A minibinder for a Fibrobacter DUF386 protein

The starting design is a 94-residue minibinder that lays its first strand and second helix against the target, a DUF386 domain-containing protein from Fibrobacter sp. All structures and binding effects here are predicted by computation rather than measured.

Target sequence: MILDSLDAMDRYTGIHPGFLAAFEYLRSIDADAFSSGKREIIGDRLFAIASITAGVGVSAVRLEAHRKYIDIQYAVSGIDNIGWRPLSRCMGRDGDYDAQRDVMFFTDVPETWFGLAPGSCAIFFPEDAHGPLGINGNLHKIVLKVSVKW

Starting binder: GFFSDAQIEEAVKGLADSPELLALAMKDASDAADSILLTPNAKKMRFSGVDDDGNRFVYDVEYDEATGNVDLEVTKTDPDGNVRVSTKTLVPLQ

Co-folded model of the target and the binder:
């Protein structure tokens, strides 16, 4: 996984052909004015979800992984508390892969917790099991979905 | 989307006074309901919008893990401050 400021994301554009468009999108918008909505940027290969989402608390956080999409998570206001564990060290499946939602859950505990502060991006690849929303307040966050197959 | 147009329309039609407002509310409600399915750890999300006439809409979505359904609450506040609320349980298409 990658954690860095939005201003530093140009370091990572060589990793995936969709990343330049994703980072330019985040820099081009008035993020405070994008409080809610679902926006296609490049069809189903790159889209954004902005919302105000209630935290679930640390004890209710589940590790999740995606197969079809890379997550770029951007905090606009509030600090997300995100659990992380490499998928290769997840040993407990929590149900089956849901192809419609593109999600698999795990019962494993996170190996690392970190804060996603306003102006920072976290990038989760399919190999990154992550558990966001380990907080007790509301979070204004923008999530970009970048198709693995470009 | 994950939900039929018939379900979305039933959730918003009582709040929309024109075909243009109905189309807007249907799109926004559908996007809100789709979005919580695409945000797996989220149990509650809030979306909002304002139409050209100053009507404010708030879309509260809640995911029910036991059923896989989405509970949608739509709150419309008109420019005079009158509030109307509609609720609907949305069942995803298979």
């Amino acid at each position: 996984m990658i954690l860095d400021s939005l201003d530093a994301m140009d370091r990572y554009t060589g990793i995936h052909p969709g990343f330049l468009a994703a980072f330019e999108y985040l820099r081009s918008i008035d993020a405070d004015a994008f409080s809610s909505g679902k926006r296609e940027i490049i069809g189903d290969r790159l889209f954004a979800i902005a919302s105000i989402t209630a935290g679930v608390g640390v004890s209710a956080v589940r590790l999740e992984a995606h197969r079809k999409y890379i997550d770029i998570q951007y905090a606009v206001s509030g600090i997300d508390n995100i659990g992380w564990r490499p998928l290769s060290r997840c040993m407990g499946r929590d149900g089956d892969y849901d192809a419609q939602r593109d999600v698999m859950f795990f019962t494993d505990v996170p190996e690392t917790w970190f804060g996603l502060a306003p102006g920072s991006c976290a990038i989760f690849f399919p190999e990154d099991a992550h558990g966001p929303l380990g907080i007790n307040g509301n979070l204004h966050k923008i999530v970009l979905k970048v198709s693995v197959k470009w | 989307g994950f939900f039929s147009d018939a379900q979305i329309e039933e959730a918003v039609k009582g709040l929309a006074d024109s075909p243009e407002l109905l189309a807007l509310a249907m799109k926004d409600a559908s996007d809100a309901a789709d979005s919580i399915l695409l945000t797996p750890n989220a149990k509650k999300m809030r979306f909002s919008g304002v139409d050209d006439d100053g009507n404010r809409f708030v879309y509260d979505v809640e995911y029910d893990e036991a059923t896989g359904n989405v509970d949608l609450e739509v709150t419309k506040t008109d420019p005079d401050g009158n509030v109307r609320v509609s609720t609907k349980t949305l069942v995803p298409l298979q």

Binder K44 and R46 pair through their backbones with target A54 and I52, extending a sheet. The helix passes target K38, I49 and R101, and the connecting loop settles against target E64, H66 and P132. Each variant is compared with the template, the best design so far, and substitutions always refer to the binder.

The first variant is D34->Q/P40->N. D34 forms a salt bridge with target K38, while P40 rests against target E64, H66, V103 and F105. Predicted affinity is far lower, and no reliable pose emerges. Losing the compact, rigid proline ring is a plausible cause, though the pair cannot be separated.

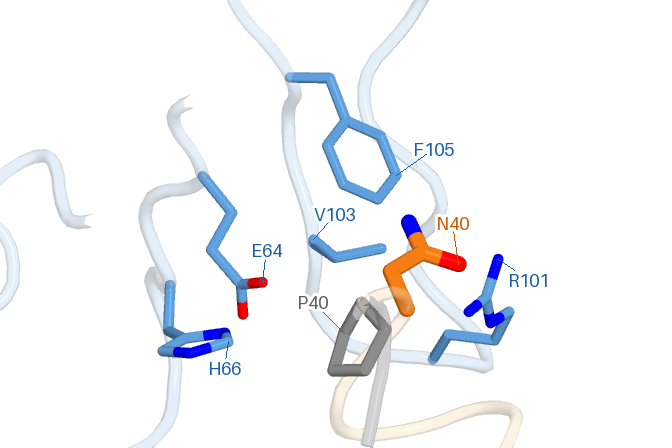
P40->N overlaid on the template's pose near target E64, H66, V103 and F105, with the old side chain gray, the new one orange and target residues blue. Only one of the repeated predictions is pictured each time, with dashes for its possible hydrogen bonds; the text goes by what most predictions agree on, which may be fewer bonds.

T39->P replaces a loop residue that only grazes target I49. The variant underperforms badly in silico and has no dependable placement. Proline lacks a backbone NH and restricts rotation, so a second one beside P40 may distort the loop.

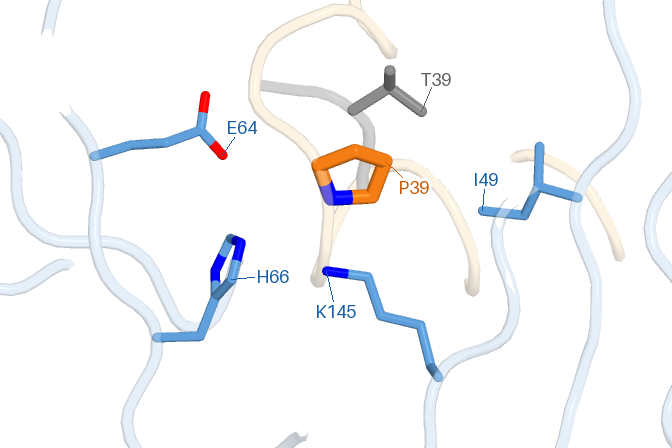
T39->P overlaid on the template's pose near target I49, E64, H66 and K145.

S48->E alters a strand residue whose backbone hydrogen-bonds to target S36. It is predicted to boost binding and becomes the template. The bond persists, while binder N41 loses one to the backbone of target P132, so the contacts do not explain the gain.

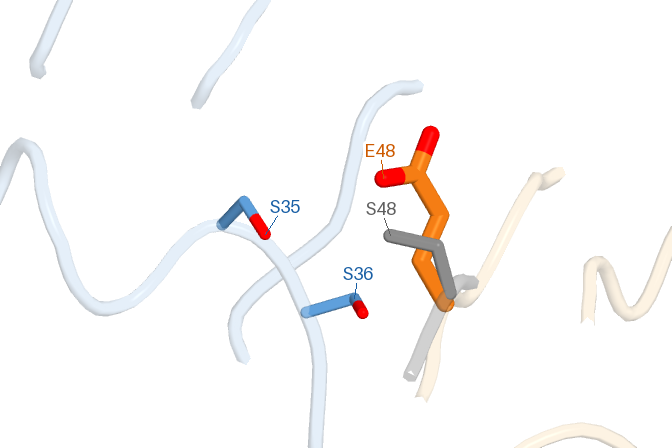
S48->E beside target S35 and S36.

In T39->M/F47->M, the threonine now brushes target R101, and the phenylalanine lies on target S36 and G37. Predicted affinity is higher, and both methionines are carried forward. M39 reaches target K141, while M47 keeps the ring's contacts and adds target S51. Flexible nonpolar chains may fit these surfaces more closely, but neither substitution can be credited alone.

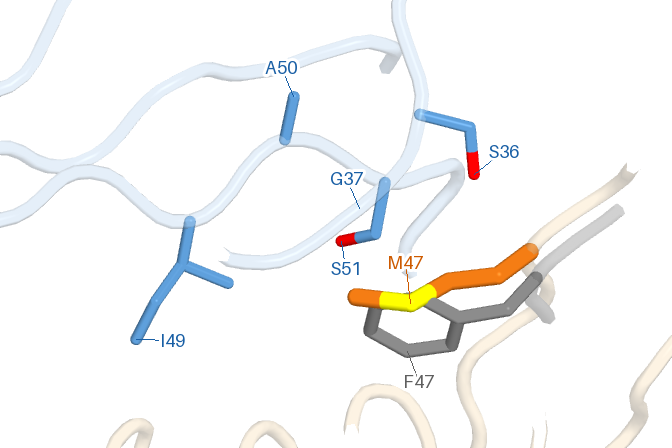
F47->M among target S36, G37, I49, A50 and S51.

N41->D changes a loop residue that hydrogen-bonds to target E64 and the backbone of target R62, and lies against target P132. The substitution is predicted to diminish binding sharply. D41 forms a salt bridge with target K141 and touches target P132 and L133, but the hydrogen bonds vanish, the pose shifts, and binder P40 leaves target E64 and H66. Aspartate lacks the amide's donor group and is probably repelled by E64.

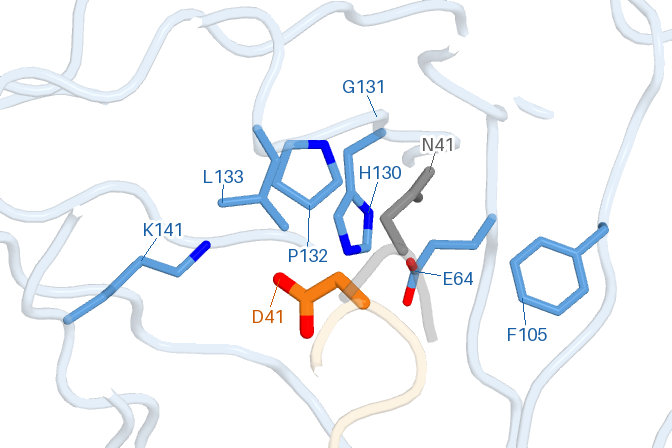
N41->D near target E64, P132, L133 and K141.

R46->Q falls at a residue paired by its backbone with target I52. The variant outperforms the template in silico and replaces it. The pairing holds, the backbone of binder L38 gains a hydrogen bond to target K145, and M39 meets target I49, although D34 loses its salt bridge to target K38. The benefit may come indirectly, from a small change in seating.

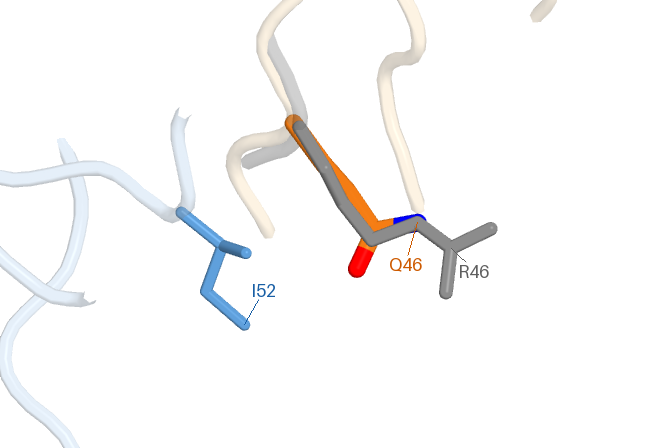
R46->Q opposite target I52.

D31->E/M45->N alters a helix residue touching target K38 and a strand residue covering target S51 and T53. Predicted affinity drops steeply, with no trustworthy pose. Asparagine offers less nonpolar surface and suits strands poorly, though the longer acid may share the blame.

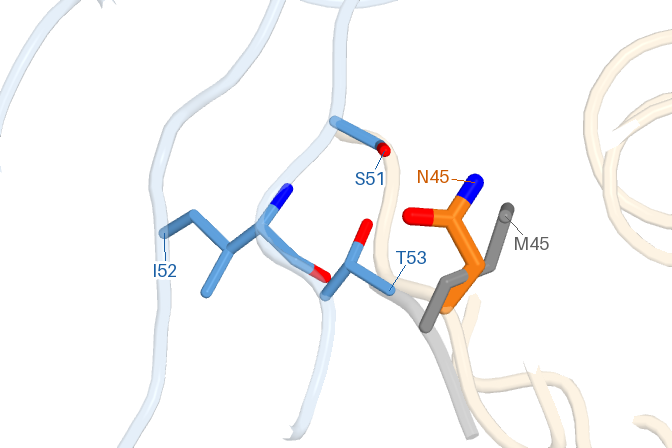
M45->N overlaid on the template's pose near target S51, I52 and T53.

M45->I/Q46->Y changes the same methionine and the glutamine paired with target I52. This variant substantially underperforms in silico. Both positions keep their contacts and the tyrosine ring also leans on I52, but binder S35 leaves target I49 and L38 loses its bond to target K145. Branching or added bulk may disturb how the helix sits.

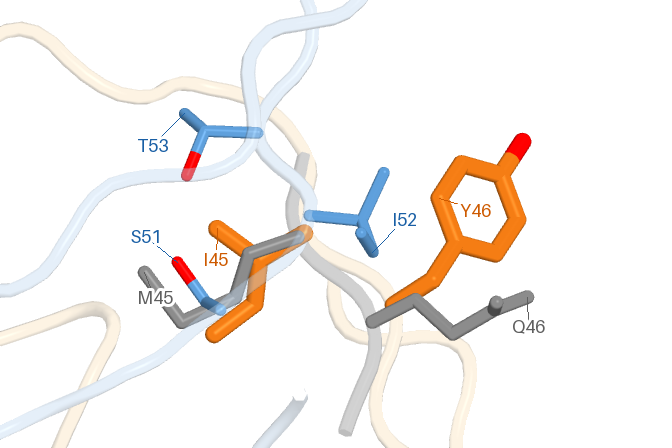
M45->I/Q46->Y facing target S51, I52 and T53.

In I36->Y/E48->V, the isoleucine skims target R101, while the glutamate by now lies against target F34 and retains its backbone bond to target S36. Predicted affinity is much lower, and the binder's placement is uncertain. Tyrosine may crowd the helix, or valine may be too short to reach F34.

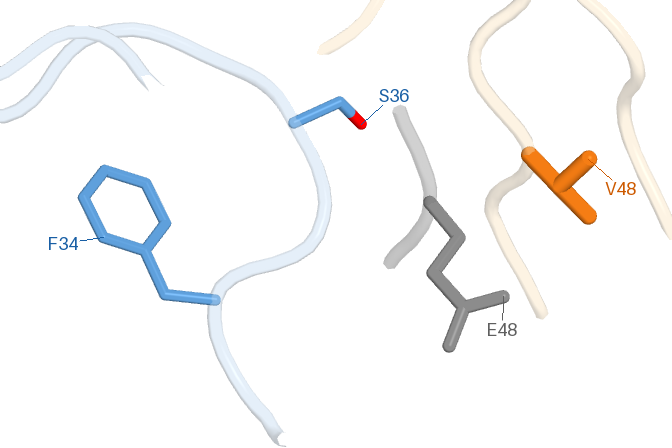
E48->V near target F34 and S36.

K43->E reverses the charge of a loop residue resting on target V56. It is predicted to weaken binding greatly. E43 finds no lasting partner, and the helix contacts with target I49 and K145 lapse. Lysine's longer hydrocarbon stem probably covers the valine better.

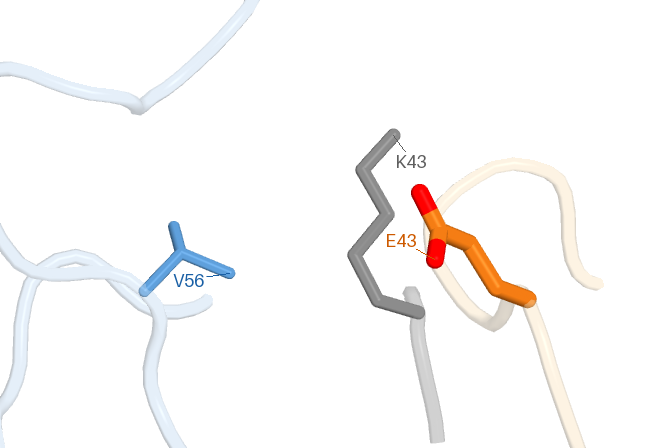
K43->E beside target V56.

N41->S/Q46->F replaces the asparagine bonded to target R62 and E64 and the glutamine opposite target I52. The pair underperforms by a wide margin in silico. S41 still touches target P132, but of its hydrogen bonds only the backbone link to E64 survives, perhaps because serine is too short. F46 leans on I52, as tyrosine did, and again brings no net gain in its pairing.

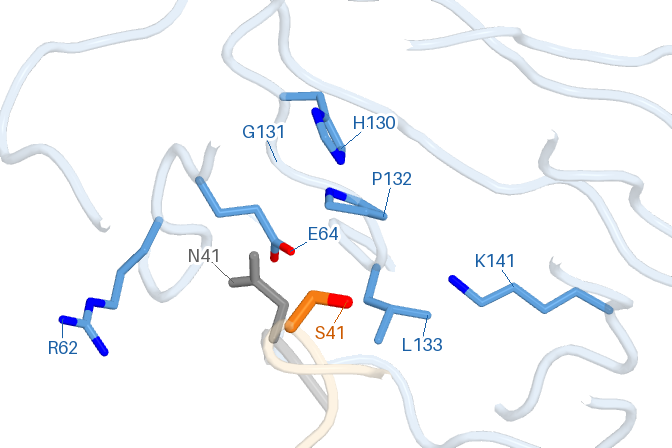
N41->S near target R62, E64 and P132.

K44->A/Y63->F trims a lysine whose backbone pairs with target A54 and a second-strand tyrosine that hydrogen-bonds to target R101. Predicted affinity is far lower. A44 maintains the pairing, but F63, without the hydroxyl, scarcely reaches R101. That lost bond is a likely contributor, although alanine may also weaken the strand.

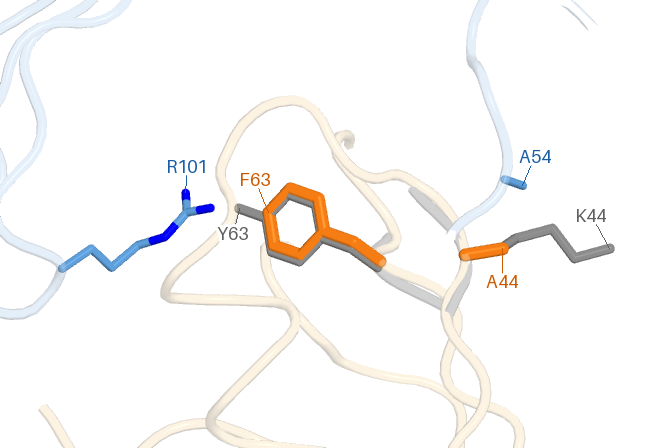
K44->A/Y63->F with target A54 and R101.

L37->I swaps isomers at a helix residue that lies against target R101 and bonds to it through the backbone. The change is predicted to diminish binding severely. I37 preserves both interactions, yet the pose moves, and binder F2, D31 and S35 part from target R101, K38 and I49, respectively. Branching next to the backbone may fit this end of the helix poorly.

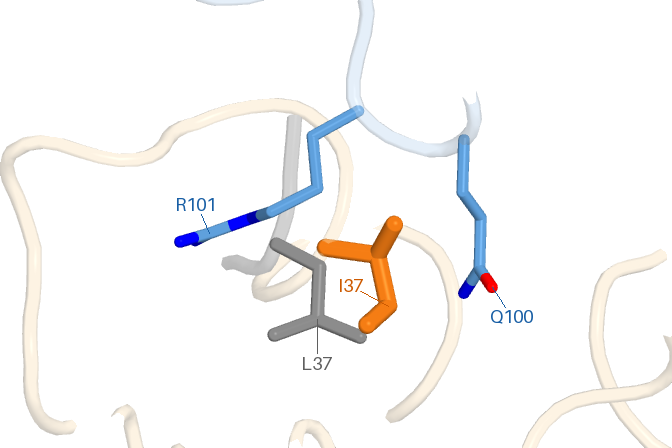
L37->I beside target Q100 and R101.

D31->L/M47->L puts leucines in place of the aspartate on target K38 and the methionine on target G37 and S51. In silico, the variant falls well below the template. L31 makes only glancing contact with K38, and L47 trades its partners for target S36. Either the lost acid near the lysine or the shorter reach at position 47 could be responsible.

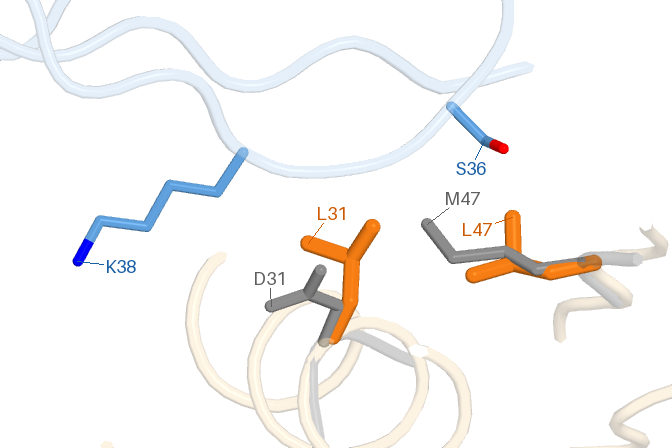
D31->L/M47->L near target S36 and K38, with the template overlaid on the new pose.

K44->R/E48->K changes the residues whose backbones bond to target A54 and S36. Predicted affinity falls heavily. Both bonds disappear, leaving R44 just touching target T53 and K48 just touching S36. The strand seems to loosen at both ends, possibly because of the added positive charge.

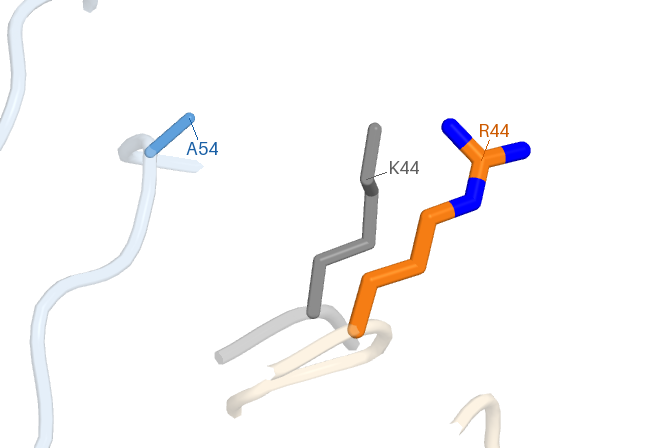
K44->R near target A54.

Y63->E puts an acid in place of the tyrosine bonded to target R101. The variant underperforms markedly in silico. E63 forms a salt bridge with R101, but binder S35 and M39 leave target I49, and L38 loses target K145. The ring may help support the helix in a way that a charge pair cannot.

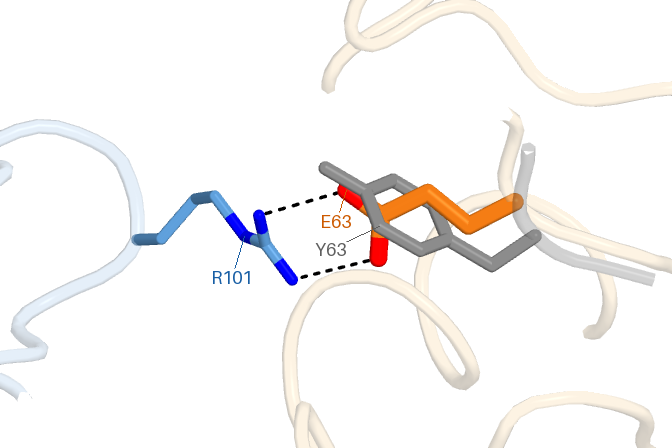
Y63->E beside target R101.

The best design carries T39->M/R46->Q/F47->M/S48->E. Its predicted affinity is much higher than that of the starting design, and its interface is modelled with confidence.

Final binder: GFFSDAQIEEAVKGLADSPELLALAMKDASDAADSILLMPNAKKMQMEGVDDDGNRFVYDVEYDEATGNVDLEVTKTDPDGNVRVSTKTLVPLQ

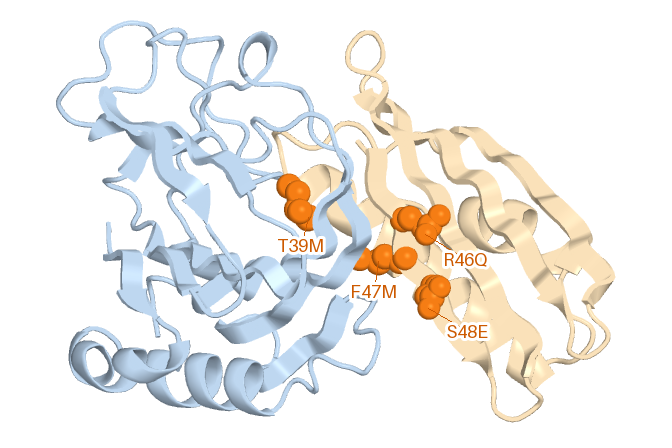
The final complex, with the target pale blue, the binder pale orange and side chains that differ from the start as orange spheres.

The predictions favor a binder whose strand keeps backbone bonds to target A54, I52 and S36, with glutamine at position 46 and glutamate at 48. Methionines at 39, 45 and 47 suit the surface around target I49, S51 and T53, although each was introduced or replaced alongside another substitution. The loop does best with P40 against target H66 and F105, a neutral amide at 41 bonding to target R62 and E64, and lysine at 43 over target V56. Binder L38 covers target F47 and I49 but was never varied, while target R101 is best met by leucine at 37 and tyrosine at 63.

The predictions disfavor proline at 39, isoleucine at 37, acids at 41, 43 or 63 and, less certainly, aromatic rings at 46. New salt bridges do not repay a disturbed fit in these models, which reward keeping strand, loop and helix seated together.